# Designing a minibinder for a ubiquitin-like domain

A tyrosine, with its broad ring and hydrogen-bonding hydroxyl, stands out among the strands and loops of this binding site. The target is a ubiquitin-like domain-containing protein from Rhabditina, possibly just one domain of it, and the binder is a helical protein of 89 residues. Every structure and every change in binding described here comes from computation, not from measurement.

Target sequence: MDLNVIVYNKTRKLAGHSFKVAAPQAVTVAELKKLIEKTAGVPHALQCICYGSEQLEDSIRLEEIGVRSGYTIYSTPTLVEIPNLPNL

Starting binder: SSSSKFSKKEIKKIKKILKKIAKKILKKIFKKLPPKEIDELVDNVVDDVVENELKQLKEEKSFAEVVKEELQTVLIIAINTLAYEAANQ

Computed backbone of the complex, before any changes:
């Protein structure tokens, strides 16, 4: 599957870095992080993968949650879990 | 890709609402970060999220449901990015 990826990993530019990733159909989040590292140079261990309103665990297969070719996935820093995200 | 279920005018309104709410929340959380940096990141994240999420396969959702869900996505991305920035002062 071909994914649109937007990486937010440095605040110097304060804009996302967009590119496409060709991934296996059965790609896991862990595997996607490694593909993103290969393309964008962000260490996979420092990535949080976000899809929709969810942060995805490494063991998740993207196809199982309904991700298809042409979908957009976000990569953000994974520094510390935020315990008190405001509830709206 | 398919066209959005919302009009161009509605999409602009969704972006405006999201930017206003997210900036207010994040400035309260990240009081030591420059307000202009929070504003700029929020503007970029909202534009990216709204543009990409509303262009995907269509789904029947109300205006209010979309605002709520997109706000959660915007906040997750922006908080993770700003928390990293704050930790690396």
């Amino acid at each position: 599957m071909d994914l649109n990826v937007i990486v937010y990993n440095k605040t110097r530019k304060l804009a996302g870095h967009s590119f496409k990733v060709a991934a296996p159909q059965a790609v896991t989040v862990a595997e996607l992080k490694k593909l993103i590292e290969k393309t964008a140079g962000v260490p996979h261990a420092l990535q949080c993968i976000c899809y929709g309103s969810e942060q995805l665990e490494d063991s998740i297969r993207l196809e199982e949650i309904g991700v298809r070719s042409g979908y957009t996935i976000y990569s953000t820093p994974t520094l510390v879990e935020i315990p008190n995200l405001p509830n709206l | 890709s398919s066209s959005s279920k919302f009009s161009k005018k509605e999409i602009k309104k969704i972006k405006k609402i999201l930017k206003k709410i997210a900036k207010k929340i994040l400035k309260k959380i990240f009081k030591k970060l420059p307000p202009k940096e929070i504003d700029e990141l929020v503007d970029n994240v909202v534009d990216d999220v709204v543009e990409n999420e509303l262009k995907q396969l269509k789904e029947e959702k109300s205006f209010a449901e979309v605002v709520k869900e997109e706000l959660q996505t915007v906040l997750i991305i922006a908080i993770n990015t700003l928390a990293y920035e704050a930790a690396n002062q």

Each mutant carries one substitution in the binder and is compared with the working design, which is initially the starting binder. Only a mutant predicted to bind better takes its place.

## I79L

Problem: Binder Ile79, in helix 3, rests against the target's Ile82 and Leu85. Is the I79L mutant a predicted improvement over the working design?

Solution: No, it is predicted to be on par, and the working design stays. Leucine keeps no steady contact with the target, which suggests that the isoleucine's contacts contribute little.

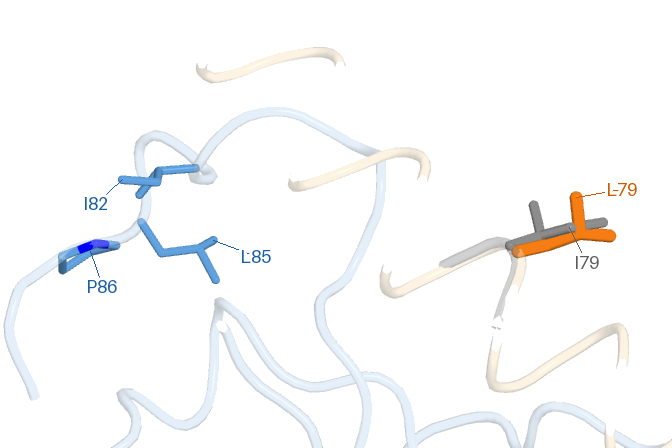
I79L near target Ile82, Leu85 and Pro86, with the old side chain gray, the new one orange and the target's residues blue. The close-ups each come from a single predicted structure, whose polar contacts are dashed; the text goes by what most predictions agree on, which may be fewer bonds.

## E37I

Problem: Binder Glu37, in helix 2, lies against Leu14 in a target loop. Would ordering E37I be expected to give me a better binder than I have now?

Solution: Yes, a better binder is predicted, and E37I is carried forward. Isoleucine still meets Leu14, while binder Glu53 gains a contact with the target's Tyr74. A hydrocarbon side chain probably suits the nonpolar leucine better than a charged one does.

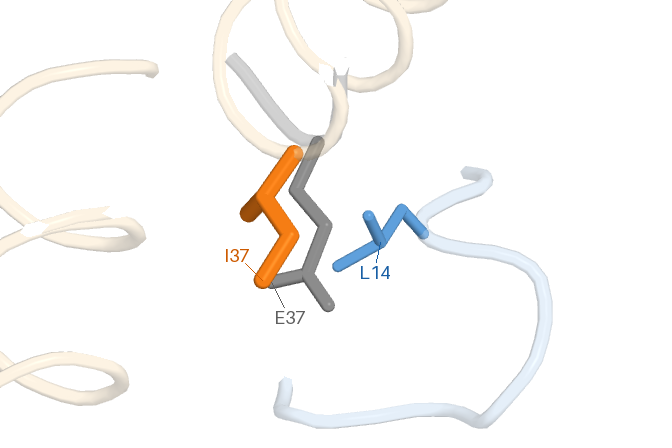
E37I beside target Leu14.

## E53I

Problem: Binder Glu53, in helix 2, touches the target's strand residue Tyr74 and hydrogen-bonds to it. What happens to predicted binding with E53I?

Solution: Binding probably deteriorates, so Glu53 stays. Isoleucine makes no lasting target contact. Binder Thr73 now touches target Gly52, but binder Ile76 loses target Cys50. The likely cost is the bond to the tyrosine hydroxyl, which isoleucine's side chain cannot form.

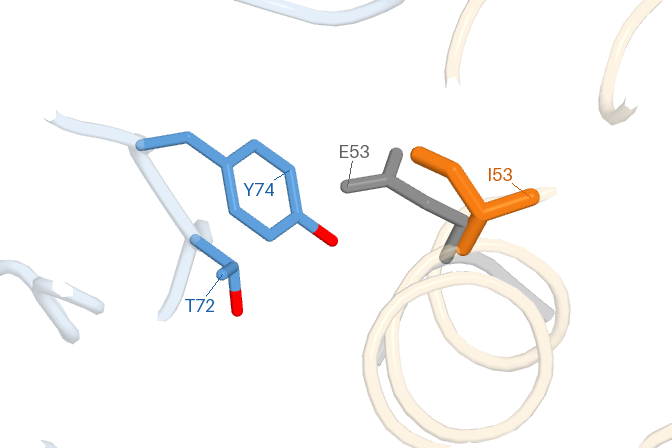
E53I with target Thr72 and Tyr74.

## D48E

Problem: Binder Asp48, in helix 2, nestles against the target's Ile6 and Tyr8 and hydrogen-bonds to the tyrosine. Is predicted binding gained or reduced with D48E?

Solution: Reduced, in the prediction, so Asp48 stays. Glutamate keeps the bond to Tyr8 and reaches the backbone of target Gly16, while binder Thr73 picks up target Tyr74. However, the close fit against Ile6 and Tyr8 disappears. The shorter acid seems to combine bonding and packing in a way the longer one cannot.

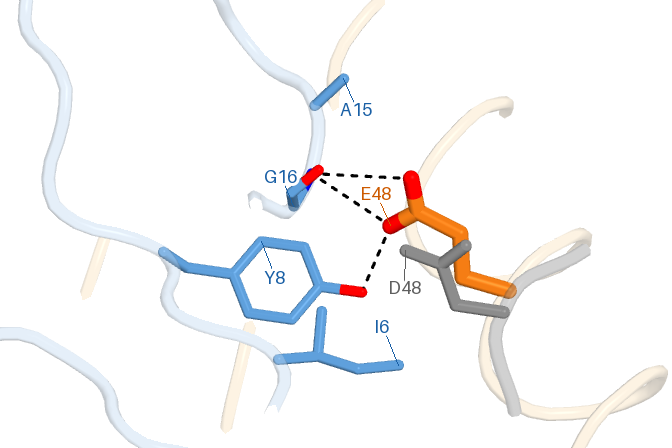
D48E among target Ile6, Tyr8, Ala15 and Gly16.

## V45H

Problem: Binder Val45, in helix 2, sits against the target's Tyr8. Is the V45H mutant predicted to be a poorer binder than the working design?

Solution: Yes, a far poorer binder is predicted, and Val45 stays. The mutant cannot be placed on the target with confidence, so its contacts are unknown. A plausible explanation is that a larger, polar ring does not fit the space that valine fills beside the tyrosine.

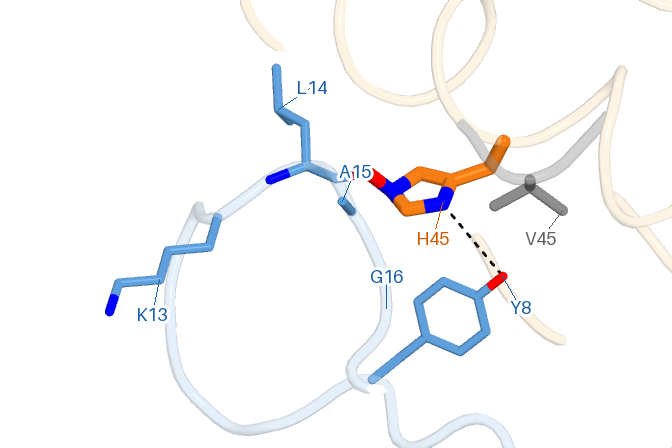
V45H near target Tyr8 and the stretch from Lys13 to Gly16.

## L41Y

Problem: Binder Leu41, in helix 2, leans on the target's Leu14. Does L41Y bring about stronger predicted binding than that of the working design?

Solution: No, modelled binding weakens, and Leu41 stays. Tyrosine still touches Leu14. Binder Thr73 and the backbone of binder Glu69 gain hydrogen bonds to target Ser53, while binder Ala83 loses target Leu79. These mixed changes give no clear explanation, though the bulky ring may shift how the binder sits.

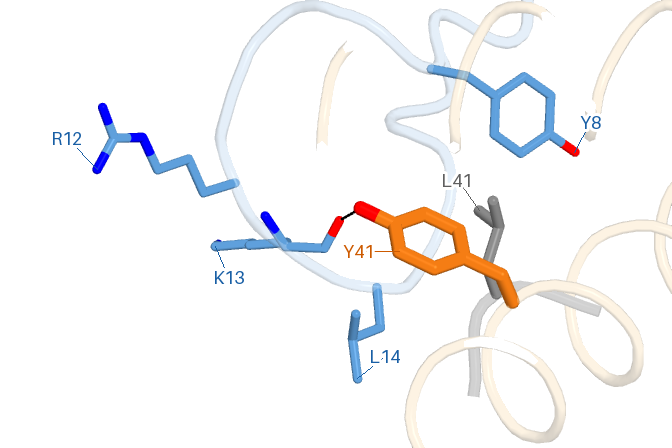
L41Y with target Tyr8, Arg12, Lys13 and Leu14.

## I79T

Problem: In the current working design, binder Ile79 in helix 3 has no steady target contact. Is the I79T mutant a predicted improvement?

Solution: Yes, an improvement is predicted, and I79T joins E37I. Threonine also stays clear of the target, but binder Thr73 and the Glu69 backbone gain hydrogen bonds to target Ser53. Since leucine here was neutral, a smaller or more polar residue may help the helix settle. That is uncertain, because the same bonds appeared in the unfavorable L41Y mutant.

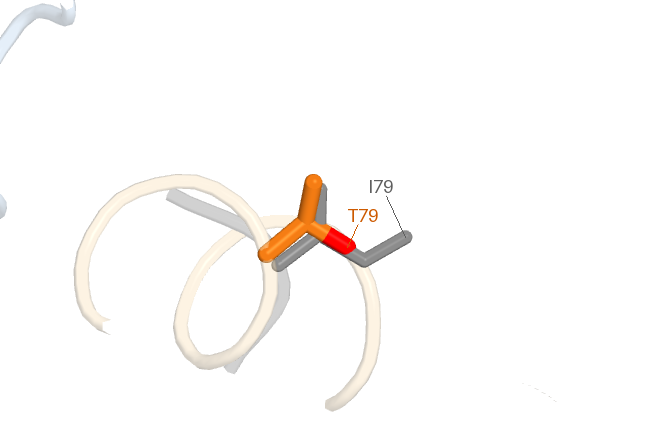
I79T, with no target residue close enough to be drawn.

## I76W

Problem: Binder Ile76, in helix 3, fits against the target's Cys50, Ser53, Glu54 and Gln55. Would ordering I76W be expected to give me a better binder?

Solution: No, a worse binder is predicted, so Ile76 stays. Tryptophan retains only Cys50 and Gln55, and binder Glu69, Gln72 and Thr73 lose hydrogen bonds to target Ser53. The large ring probably props the helix away from this loop.

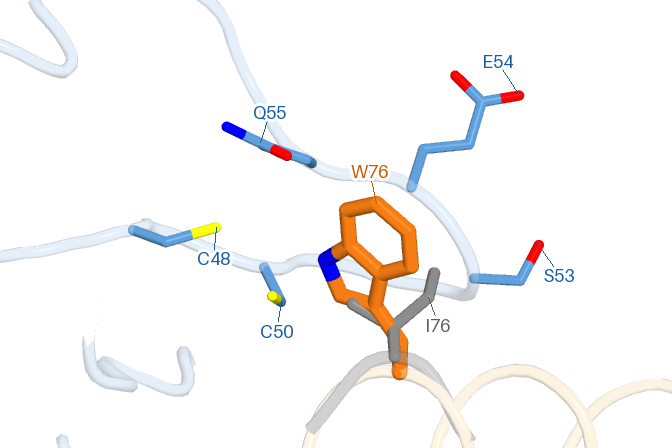
I76W with target Cys48, Cys50, Ser53, Glu54 and Gln55.

## N44D

Problem: Binder Asn44, in helix 2, hydrogen-bonds to the backbone of target Leu14 and touches target Ala15. What happens to predicted binding with N44D?

Solution: Binding probably deteriorates, so Asn44 stays. Aspartate still touches Ala15 but loses the backbone bond. Binder Glu40 also loses target Leu14, and binder Glu69 and Gln72 lose bonds to target Ser53. Asparagine's amide likely donates a hydrogen to a backbone carbonyl, which a charged aspartate cannot do.

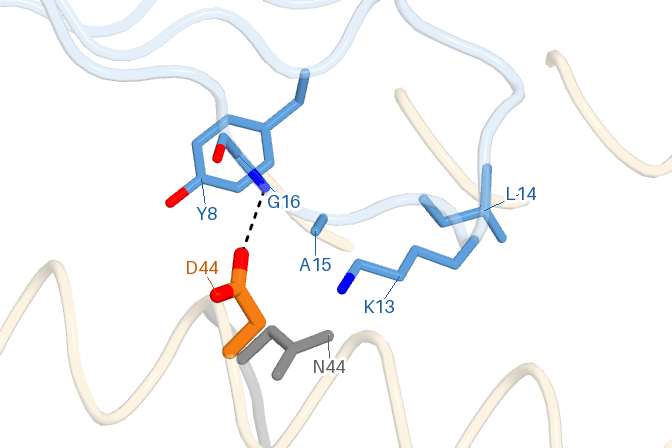
N44D near target Tyr8, Leu14 and Ala15.

## E85I

Problem: Binder Glu85, in helix 3, has no persistent contact with the target. Is predicted binding gained or reduced with E85I?

Solution: Gained, in the prediction, and E85I joins E37I and I79T. Isoleucine just grazes target Leu14, and neighboring binder Tyr84 now meets target Thr11. Exchanging a charge for a nonpolar group may let this end of the helix lie closer to the loop, although the direct contact is faint.

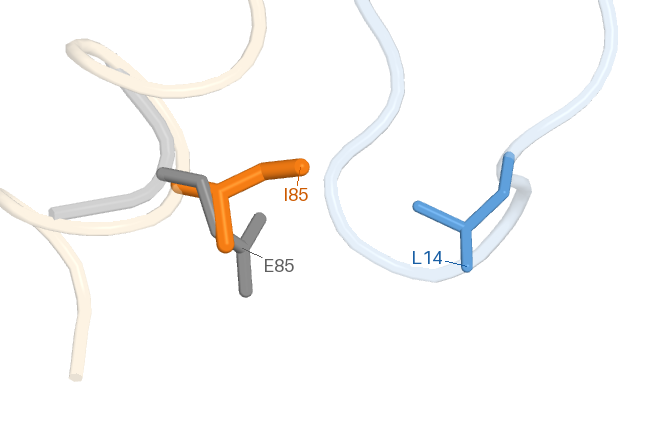
E85I near target Leu14.

## K58E

Problem: Binder Lys58, in a loop, only brushes the target's Tyr71. Is the K58E mutant predicted to be a poorer binder than the working design?

Solution: No, an equivalent binder is predicted, and Lys58 stays. Glutamate forms a salt bridge with target Arg68 and a hydrogen bond to Tyr71. At the edge of an interface, such pairings may do little more than replace interactions with water.

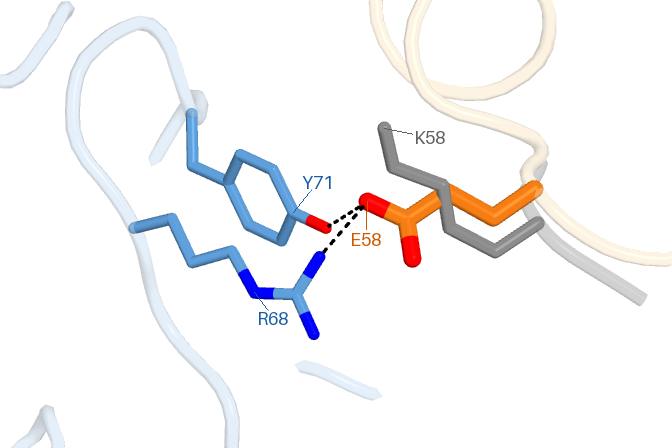
K58E with target Arg68 and Tyr71.

## E69R

Problem: Binder Glu69, in helix 3, hydrogen-bonds through its backbone to the target's Ser53. Does E69R bring about stronger predicted binding?

Solution: No, modelled binding matches the working design, which keeps Glu69. Arginine makes the same bond. Reversing the charge probably matters little because the side chain takes no part in it.

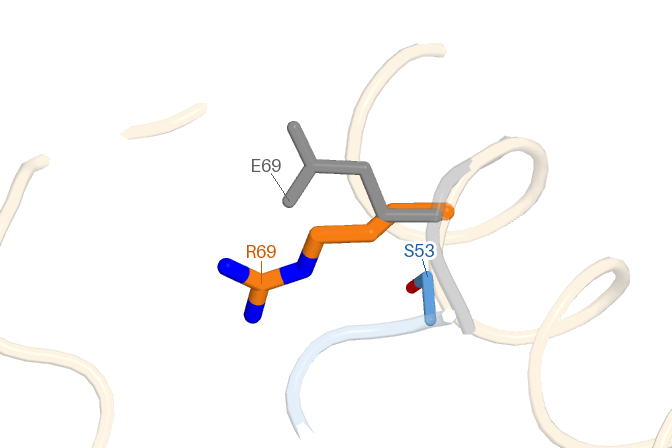
E69R beside target Ser53.

## L18I

Problem: Binder Leu18, in helix 1, has no regular contact with the target. Is the L18I mutant a predicted improvement over the working design?

Solution: No, it is predicted to be on par, so Leu18 stays. Isoleucine is likewise away from the target, though binder Ile77 gains a contact with target Cys50. The binder appears to tolerate this conservative substitution outside the interface.

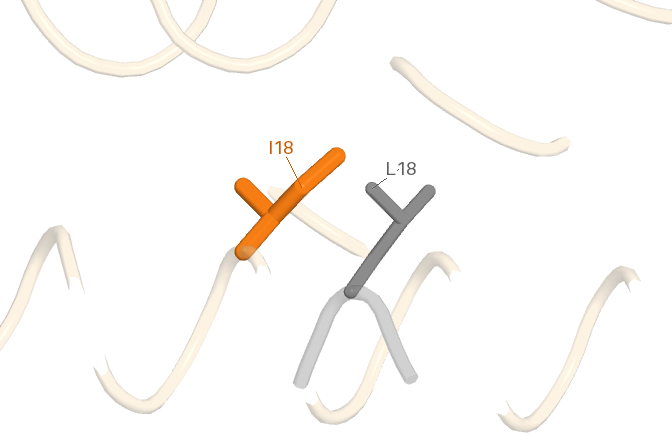
L18I, with no target residue near enough to be drawn.

## V49S

Problem: Binder Val49, in helix 2, presses against the target's Tyr74. Would ordering V49S be expected to give me a better binder?

Solution: No, a worse binder is predicted, and Val49 stays. Serine scarcely reaches Tyr74, binder Glu53 loses its hold on that tyrosine, and binder Glu69 loses its bond to target Ser53. New contacts, from binder Leu41 to target Tyr8 and binder Thr73 to target Gly52, do not compensate. Valine's nonpolar bulk probably both covers the ring and helps position Glu53.

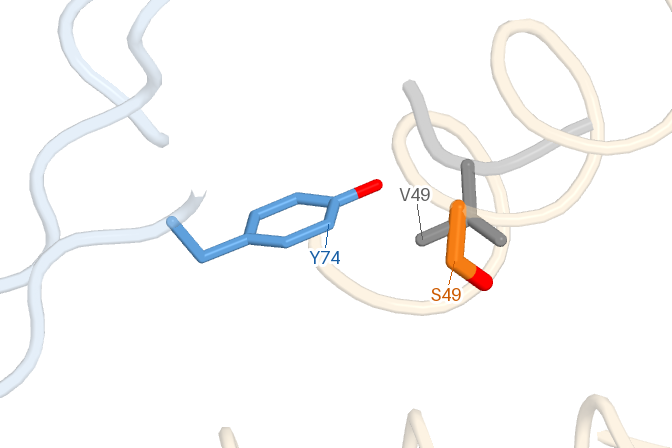
V49S beside target Tyr74.

## N80Q

Problem: Binder Asn80, in helix 3, hydrogen-bonds to the target's strand residue Thr76. What happens to predicted binding with N80Q?

Solution: Binding probably deteriorates, so Asn80 stays. Glutamine bonds to target Gln55 instead and merely rests against target Thr76 and Leu79. Binder Glu69, Gln72 and Thr73 each lose an interaction with target Ser53. The longer side chain seems to overshoot its partner and displace the helix.

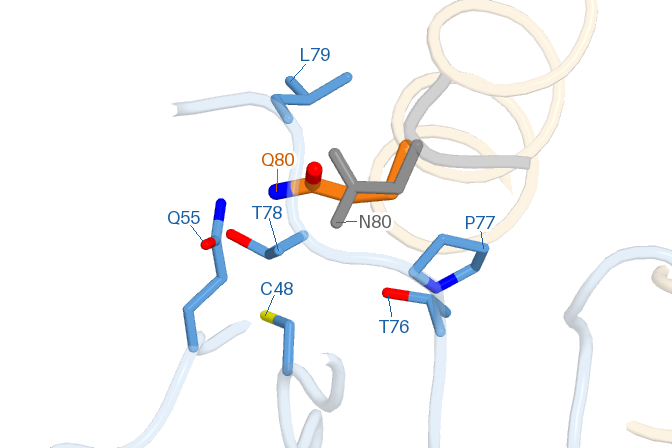
N80Q with target Gln55, Thr76 and Leu79.

## N88T

Problem: Binder Asn88, at the end of helix 3, forms no stable target contact. Is predicted binding gained or reduced with N88T?

Solution: Neither; the prediction is essentially unchanged, and Asn88 stays. Threonine finds no steady partner either, so this position probably contributes little.

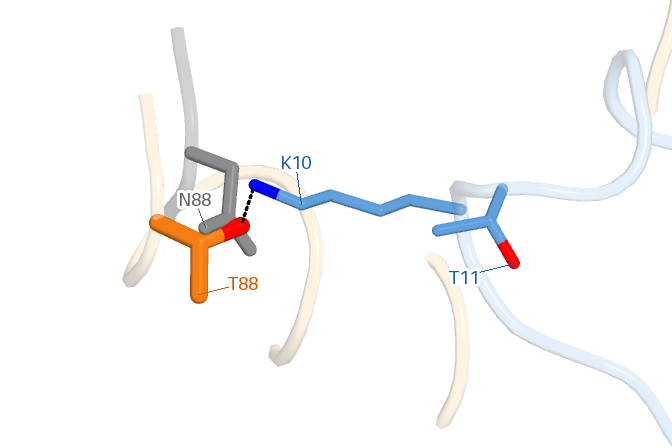
N88T near target Lys10 and Thr11.

## N52Q

Problem: Binder Asn52, in helix 2, lies against the target's strand residue Thr72 and hydrogen-bonds to it. Is the N52Q mutant predicted to be a poorer binder?

Solution: No, an equivalent binder is predicted, and Asn52 stays. Glutamine preserves both interactions, although binder Glu53 no longer lies closely against target Tyr74. This spot apparently has room for an amide of either length.

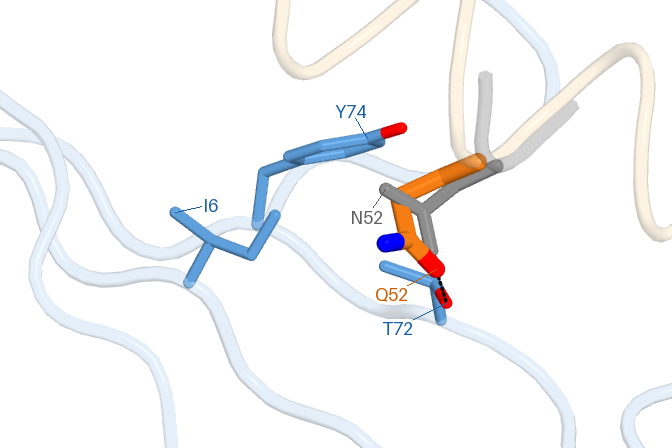
N52Q with target Ile6, Thr72 and Tyr74.

## E53D

Problem: Binder Glu53, in helix 2, still touches and hydrogen-bonds to the target's Tyr74. Does E53D bring about stronger predicted binding?

Solution: No, modelled binding matches the working design, so Glu53 stays. Aspartate keeps the hydrogen bond but gives up the packing. Together with E53I, this suggests that the bond is what matters here.

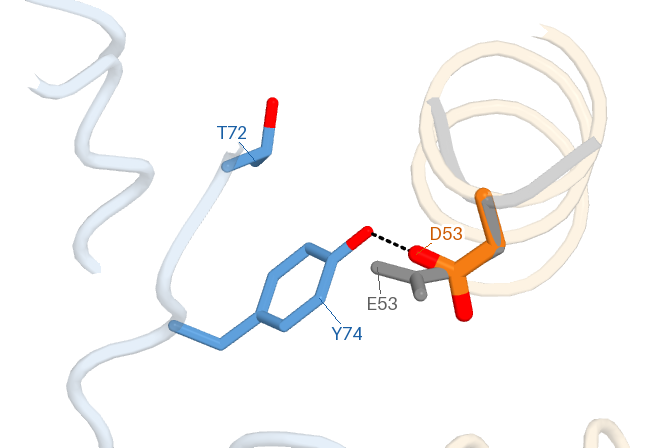
E53D with target Thr72 and Tyr74.

## The final design

The best design carries E37I, I79T and E85I. It is predicted to bind far better than the starting binder, with a confidently modelled interface.

Final binder: SSSSKFSKKEIKKIKKILKKIAKKILKKIFKKLPPKIIDELVDNVVDDVVENELKQLKEEKSFAEVVKEELQTVLIIATNTLAYIAANQ

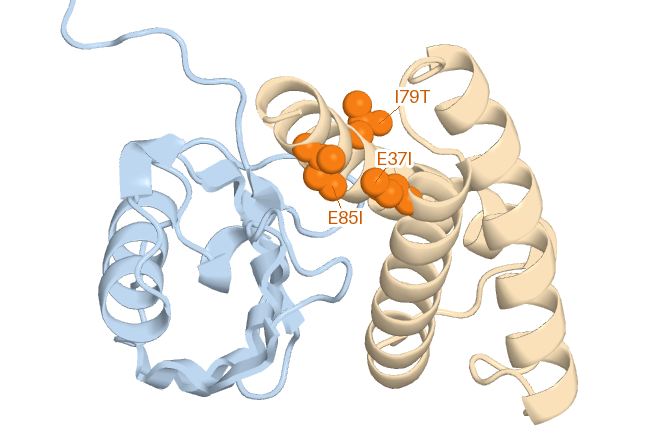
The whole final complex, with the target pale blue, the binder pale orange and the side chains that differ from the start shown as orange spheres.

## What this target wants from a binder

Binder helices 2 and 3 carry the modelled interface. Against the target's Tyr8 and Tyr74, the predictions favor compact nonpolar side chains at binder positions 45 and 49, with the untested Ile77 touching both rings. Around target Leu14 they favor aliphatic residues: isoleucine at binder positions 37 and 85, and leucine at 41. Binder position 76 suits isoleucine against target Cys50 and the Ser53 loop, and position 79 suits threonine, apparently indirectly.

Among the binder's polar contacts, the predictions favor asparagine at 44 for the backbone of target Leu14, aspartate at 48 for target Tyr8 and asparagine at 80 for target Thr76. Either amide serves at binder position 52, and either acid at 53.

The predictions argue against rings at binder positions 41, 45 and 76, longer side chains at 48 and 80, serine at 49, and substitutions that remove the hydrogen bonds at 44 or 53. They favor preserving this close fit and extending nonpolar contact around target Leu14, while an added salt bridge at the rim brings no predicted gain.